Interviewer: The target is the N-terminal domain-containing type II secretion system protein GspE, or perhaps one domain of it, from a Candidatus Lokiarchaeota archaeon.

Its sequence: MRARACIRCKEYMIIHANNPLNQNKIENFERKHHLHTLITVNLEEIKDQYQIIKNNGSKDSSNDNNNS

The starting minibinder, 77 residues long: SGISADDRKIFLEHVKNNRDDIKEALTQPSLRKGFRDFFLDFQKDGSLDERVDLMRDVLKEVGLPGLDAKAFLLSPS

The two are predicted to dock like this:
Amino acid sequence: MRARACIRCKEYMIIHANNPLNQNKIENFERKHHLHTLITVNLEEIKDQYQIIKNNGSKDSSNDNNNS
Amino acid sequence: SGISADDRKIFLEHVKNNRDDIKEALTQPSLRKGFRDFFLDFQKDGSLDERVDLMRDVLKEVGLPGLDAKAFLLSPS
């Protein structure tokens, strides 16, 4: 299983190569981190030290954060 | 084809702004392939000599002048 990861922010999202909605989410992730260094790695190699993104369509039910 | 002077400048400016992150990627075995793919995607039209020259500049910028740029780029992935 592969991840798209930002080395600066220590966060990642999972890559689902056959899912068009996942491709849109990857583009948003890449736009968020456009000045940082983004890599594609095996999830197993970074999951213990990197954090999965929360805003990729998955929010905590207790956190309705619309901060600007 | 090849690597233009503007492209080299843009890439080295990115490296300068991400020096510690790139040094980490080059020193951790788990991140090295991902960084090599990142570098080669930017350099896809460059010759081997041009890619090696730019990687040497990258290694110098991040403080890893002893790492062999050609060996790094030719490593099997």

Where do they meet?

Designer: The binder's first two helices lie against a site that includes the target's nonpolar I7 and I39, its positive R8 and K10, and its loop from L35 to T37. All the structures and binding changes here are computed from modelled interfaces, not measured.

Interviewer: Binder F38, in helix 2, rests against target T37. Would F38V compromise the hold?

Designer: Yes, the hold is predicted to weaken. Valine touches target I39 instead, while binder I22 settles against target T37. The smaller side chain probably covers less surface. The starting design remains the reference, the best so far, on which each variant is built.

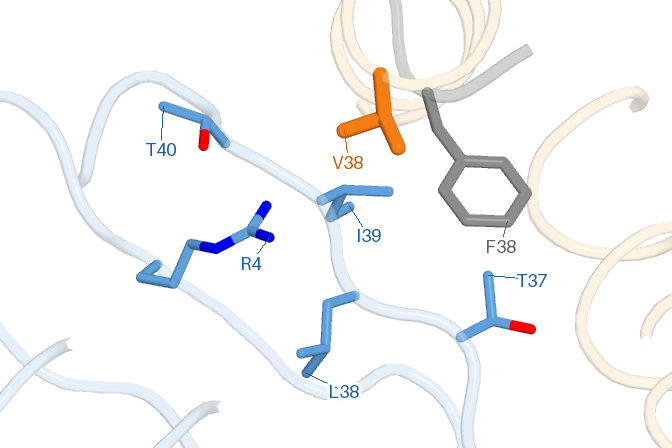
F38V near target T37 and I39, with the old side chain gray, the new one orange and target residues blue. The close-ups each come from a single predicted structure, whose polar contacts are dashed; a bond that most other predictions lack is treated as absent in the text.

Interviewer: Binder N18, in helix 1, hydrogen-bonds to the target's R8 and L35 backbone and touches its H36. Is N18Y an upgrade?

Designer: No, a large predicted downgrade. No reliable bound arrangement emerges. Tyrosine may be too bulky for the spot where the small amide makes its bonds.

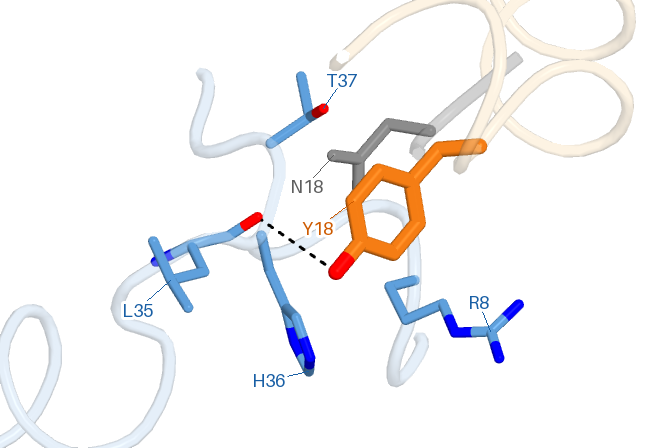
N18Y beside target R8, L35, H36 and T37.

Interviewer: Binder I22, in helix 1, only grazes target T37. Does I22V push affinity up or down?

Designer: Neither direction, the prediction suggests, so the reference stands. Valine grazes the same residue, and the missing carbon apparently contributes little.

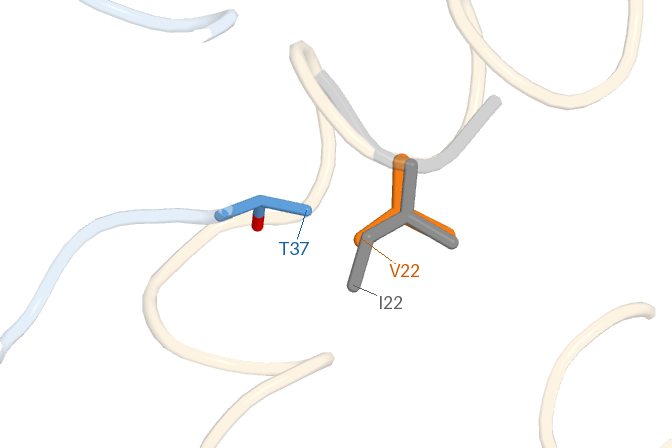
I22V beside target T37.

Interviewer: Binder F35, in helix 2, also lies against target T37. What is the expected effect of F35M?

Designer: It is expected to enhance binding, and this variant becomes the reference. Methionine contacts target I7, so its flexible, nonpolar chain may reach a hydrophobic partner that the rigid ring misses.

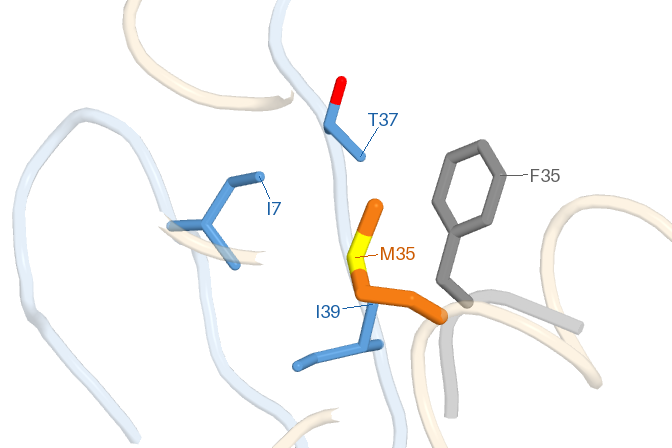
F35M among target I7, T37 and I39.

Interviewer: Binder D21, in helix 1, touches target I7 and R8, forming a salt bridge with the arginine. Binder Q28, in a loop, brushes target Q49. Would D21E/Q28N tighten or loosen the grip?

Designer: Tighten it, by prediction, and both mutations join the reference. Glutamate keeps the aspartate's contacts, asparagine hydrogen-bonds to target Q49, and binder L31 regains its starting contact with target I39. The longer acid or the shorter amide may fit better, but their contributions can't be separated.

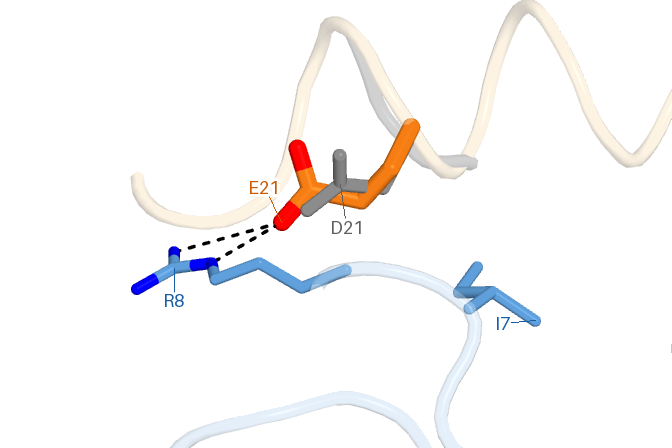
D21E beside target I7 and R8.

Interviewer: Binder H14, in helix 1, touches target H36 and hydrogen-bonds to target T37. In helix 2, P29 has no stable contact, and M35 now sits against target I7 and I39. Would H14Y/P29K/M35L compromise the hold?

Designer: Yes, severely, in the prediction. Tyrosine packs against target T37 and bonds to its side chain and backbone, and binder L31 gains target I46. But lysine finds no partner, leucine only skims the surface, and binder N17 and N18 lose their hydrogen bonds to target R8 and L35, respectively. The losses plausibly outweigh the gains, though no single mutation can be blamed.

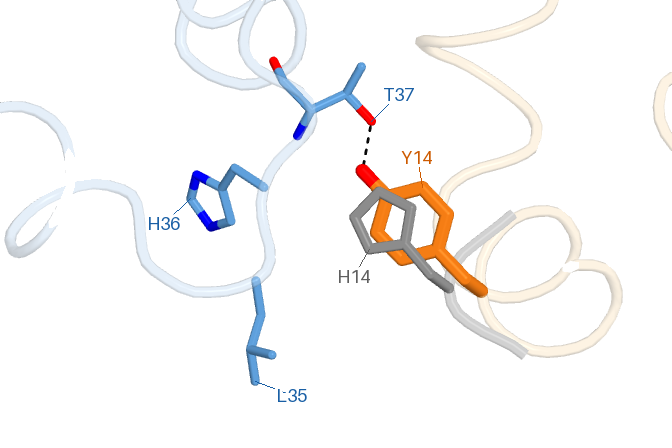
H14Y beside target L35, H36 and T37.

Interviewer: Along helix 1, H14 holds target H36 and T37, the N17 backbone bonds to target R8, and E21 pairs with that arginine. Is H14S/N17D/E21M an upgrade?

Designer: No, a steep computed downgrade, with no dependable placement on the target. Shrinking the histidine while moving a negative charge along the helix may dismantle the polar network.

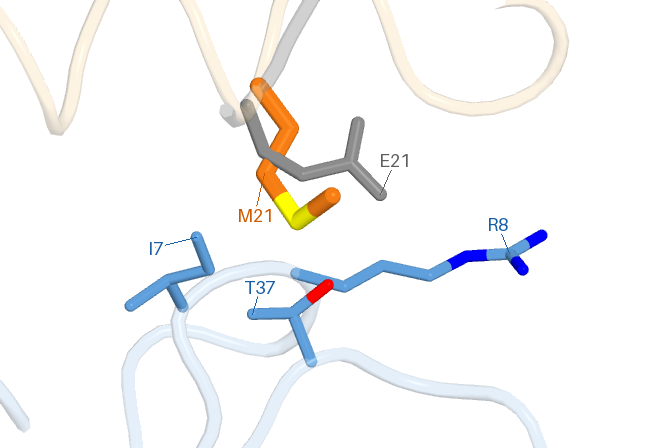
E21M near target I7, R8 and T37.

Interviewer: Binder L40, in helix 2, makes no lasting target contact. Does L40N move affinity up or down?

Designer: Neither way, as modelled. Asparagine doesn't engage the target either, which probably explains why the polarity is tolerated. The reference keeps leucine.

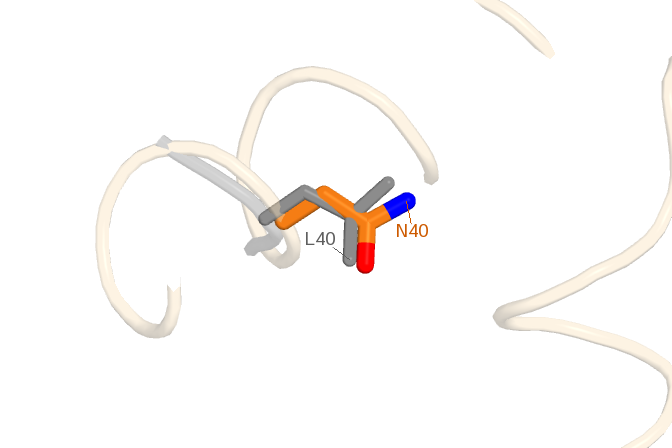
L40N, with no target residue close enough to draw.

Interviewer: Binder E21 and E24, in helix 1, form salt bridges with target R8 and K10, respectively. What should E21I/E24W do to binding?

Designer: It is expected to diminish binding greatly, and the binder's position becomes uncertain. Neither nonpolar replacement can pair with a positive charge as glutamate does, which is the likely cost.

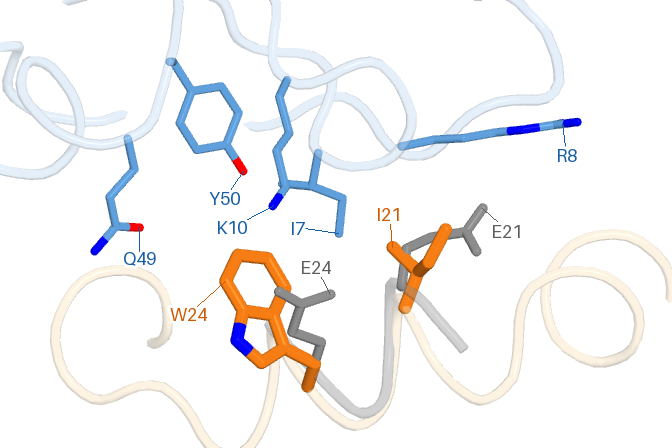
E21I/E24W near target I7, R8, K10 and Y50.

Interviewer: Binder R51, in helix 3, has no regular partner on the target. Would R51Q tighten or loosen the grip?

Designer: Neither, by prediction, and it isn't kept. Glutamine also lacks a partner, so this charge seems to matter little to the interface.

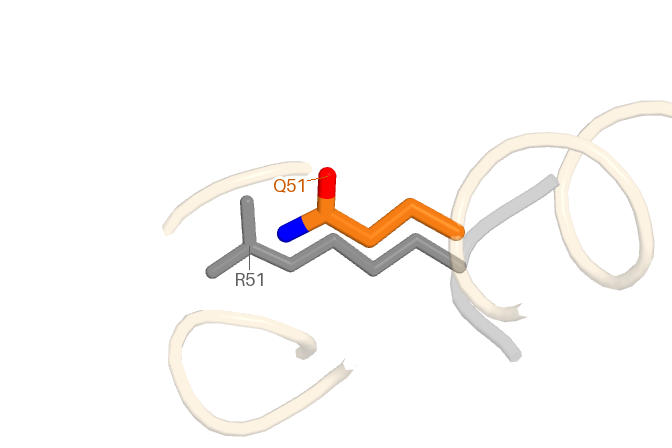
R51Q, with no target residue within drawing range.

Interviewer: Back to binder N18, which links target R8, L35 and H36. Would N18D compromise the hold?

Designer: Yes, the modelled hold weakens. Aspartate forms a salt bridge with target R8 and hydrogen bonds with target T37, and binder H14 bonds to the target's L35 backbone. However, binder E21 loses its salt bridge. The two acids may compete for one arginine, so an attractive new contact displaces an existing one.

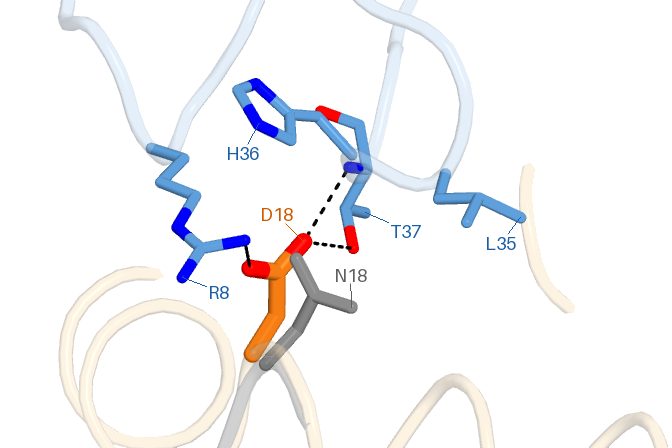
N18D among target R8, L35, H36 and T37.

Interviewer: Binder A25, in helix 1, touches target I7. S30, in helix 2, touches target E45 and hydrogen-bonds to target Q49. L74, in helix 4, has no stable contact. Is A25L/S30A/L74E an upgrade?

Designer: No, a large downgrade is predicted. Binder L25 reaches target I7 and I39, and binder E24 gains a hydrogen bond to target Y50. But binder M35 loses target I7, and A30 keeps its packing without the hydrogen bond. Crowding of the methionine and loss of the serine hydroxyl are both plausible causes.

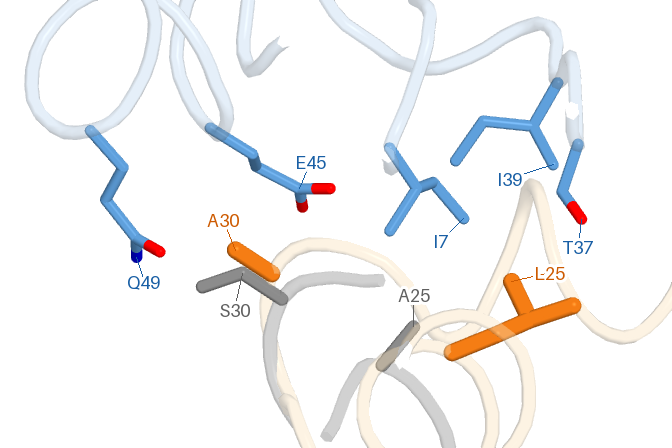
A25L/S30A near target I7, I39, E45 and Q49.

Interviewer: Binder N18 bonds to target R8 and L35, E21 pairs with that arginine, and A25 meets target I7. Does N18W/E21L/A25S send affinity up or down?

Designer: Far down, in the prediction, with no trustworthy bound structure. A bulky ring at binder position 18 recalls the tyrosine variant, but the lost acid or the added hydroxyl could contribute too.

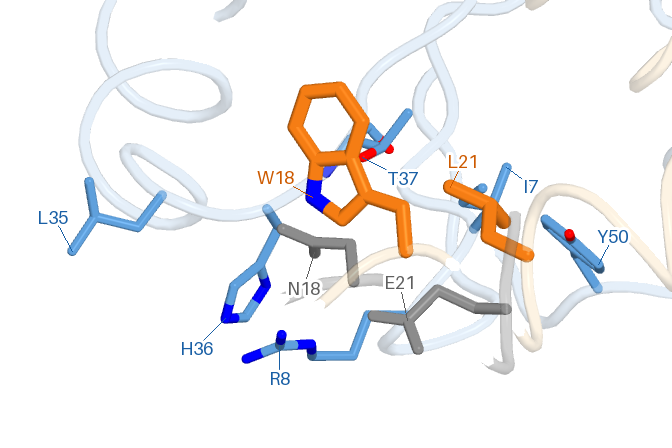
N18W/E21L laid onto the reference's pose, near target I7, R8, L35 and H36.

Interviewer: Binder I22 skims target I7 and T37, binder E24 pairs with target K10, and binder M35 lies on target I7 and I39. What is the expected effect of I22A/E24I/M35K?

Designer: Binding is expected to fall sharply, and no convincing pose is found. Putting a charge against two isoleucines while removing a salt bridge is probably costly, and alanine may loosen the local packing.

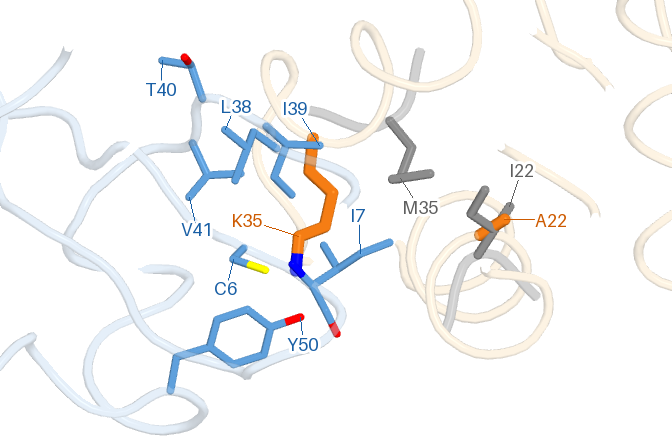
I22A/M35K laid onto the reference's pose, near target I7, I39 and V41.

Interviewer: Binder L59, in helix 3, doesn't consistently touch the target. Would L59V tighten or loosen the grip?

Designer: Likely neither, as computed, so the reference is unchanged. Valine also stays off the target, and this modest nonpolar swap seems tolerated.

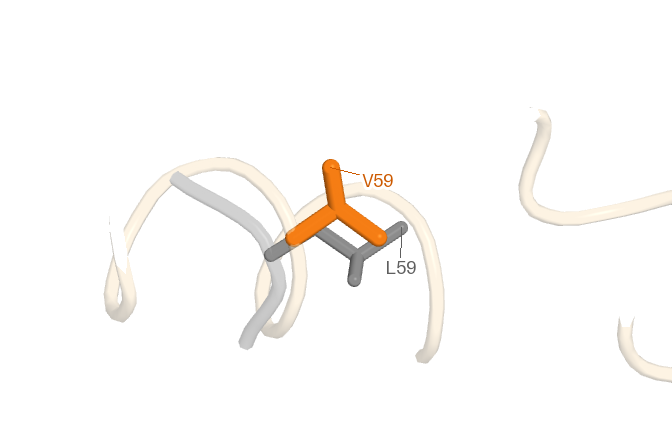
L59V, with no target residue near enough to show.

Interviewer: Binder Q43 in helix 2, D45 in a loop and that same L59 all lack stable target contacts. Would Q43M/D45K/L59V compromise the hold?

Designer: Unlikely; the hold is predicted to tighten, and all three mutations enter the reference. None of the new residues steadily touches the target, so contacts don't explain the gain. L59V alone changes little, which points to the other mutations or to the combination.

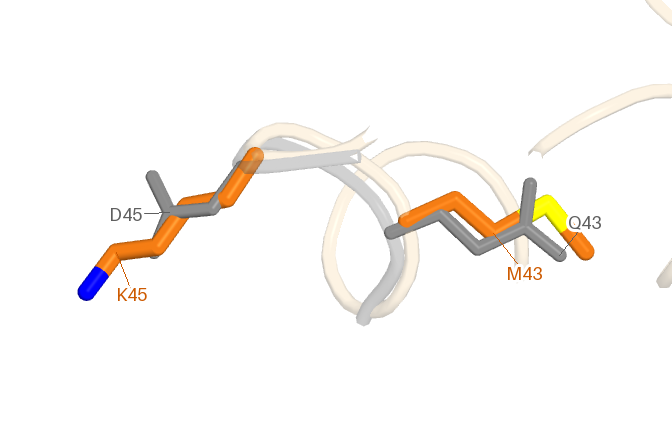
Q43M/D45K, with no target residue close enough to draw.

Interviewer: Binder E21 still lies against target I7 and R8, with a salt bridge to the latter. Is E21M alone an upgrade?

Designer: No, a large predicted downgrade. Methionine touches both residues, but the salt bridge disappears, as does the hydrogen bond from binder N18 to target R8. This isolated mutation suggests that packing can't substitute for the charge, which may also hold the arginine in place for its other partner.

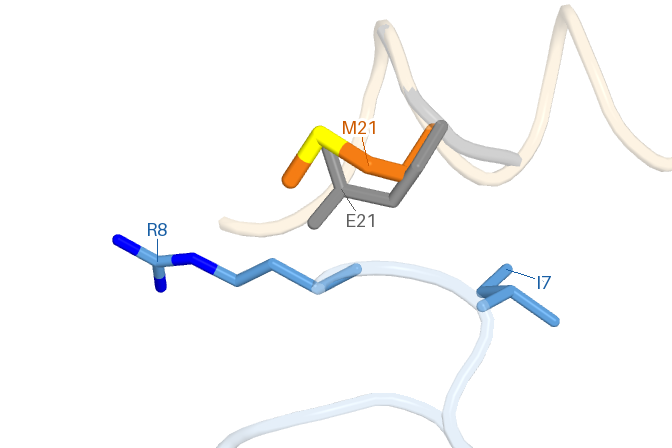
E21M beside target I7 and R8.

Interviewer: Binder E21 and E24 pair with target R8 and K10, while D57, in helix 3, has no lasting contact. Does E21D/E24K/D57A push affinity up or down?

Designer: Down, as modelled. Aspartate keeps its salt bridge and alanine stays off the target, but binder K24 has no partner. Replacing an attraction to target K10 with a like charge is a plausible cause, though the shorter acid or D57A may contribute.

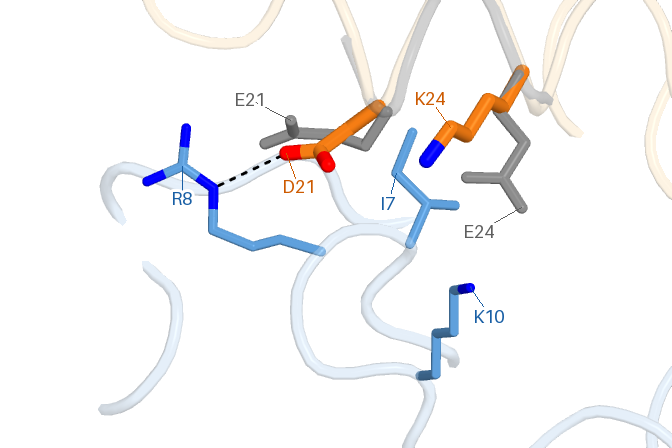
E21D/E24K near target I7, R8 and K10.

Interviewer: Which design comes out best overall?

Designer: The one carrying D21E/Q28N/F35M/Q43M/D45K/L59V. It is predicted to bind far better than the start, with a confidently modelled interface.

Its sequence: SGISADDRKIFLEHVKNNRDEIKEALTNPSLRKGMRDFFLDFMKKGSLDERVDLMRDVVKEVGLPGLDAKAFLLSPS

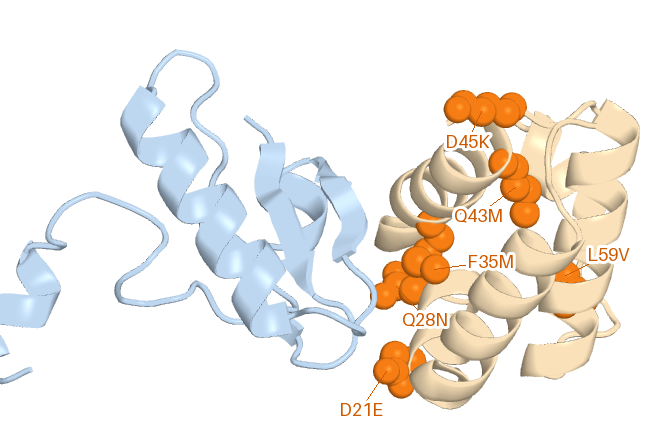
The whole final complex, with the target pale blue, the binder pale orange and side chains that differ from the start as orange spheres.

Interviewer: What does this target want from a binder?

Designer: On helix 1, the predictions favor acids at positions 21 and 24, facing target R8 and K10, with the clearest evidence for 21. They favor a small, neutral amide at 18, bonding to the target's R8 and L35 backbone. The best design also keeps binder H14 against target H36 and T37, and the backbone bond from binder N17 to target R8.

On helix 2, they favor flexible, nonpolar methionine at 35 against target I7 and I39, with binder L31 alongside, and phenylalanine over valine at 38. Small polar side chains at binder positions 28 and 30 bond to target Q49, although neither is tested alone.

They disfavor bulky rings or another acid at binder position 18, and methionine in place of the acid at 21. Combinations that remove the acid at 24, enlarge 25 or put a charge at 35 also fare poorly. Even variants that add contacts can lose predicted affinity when they disturb the network around target I7 and R8.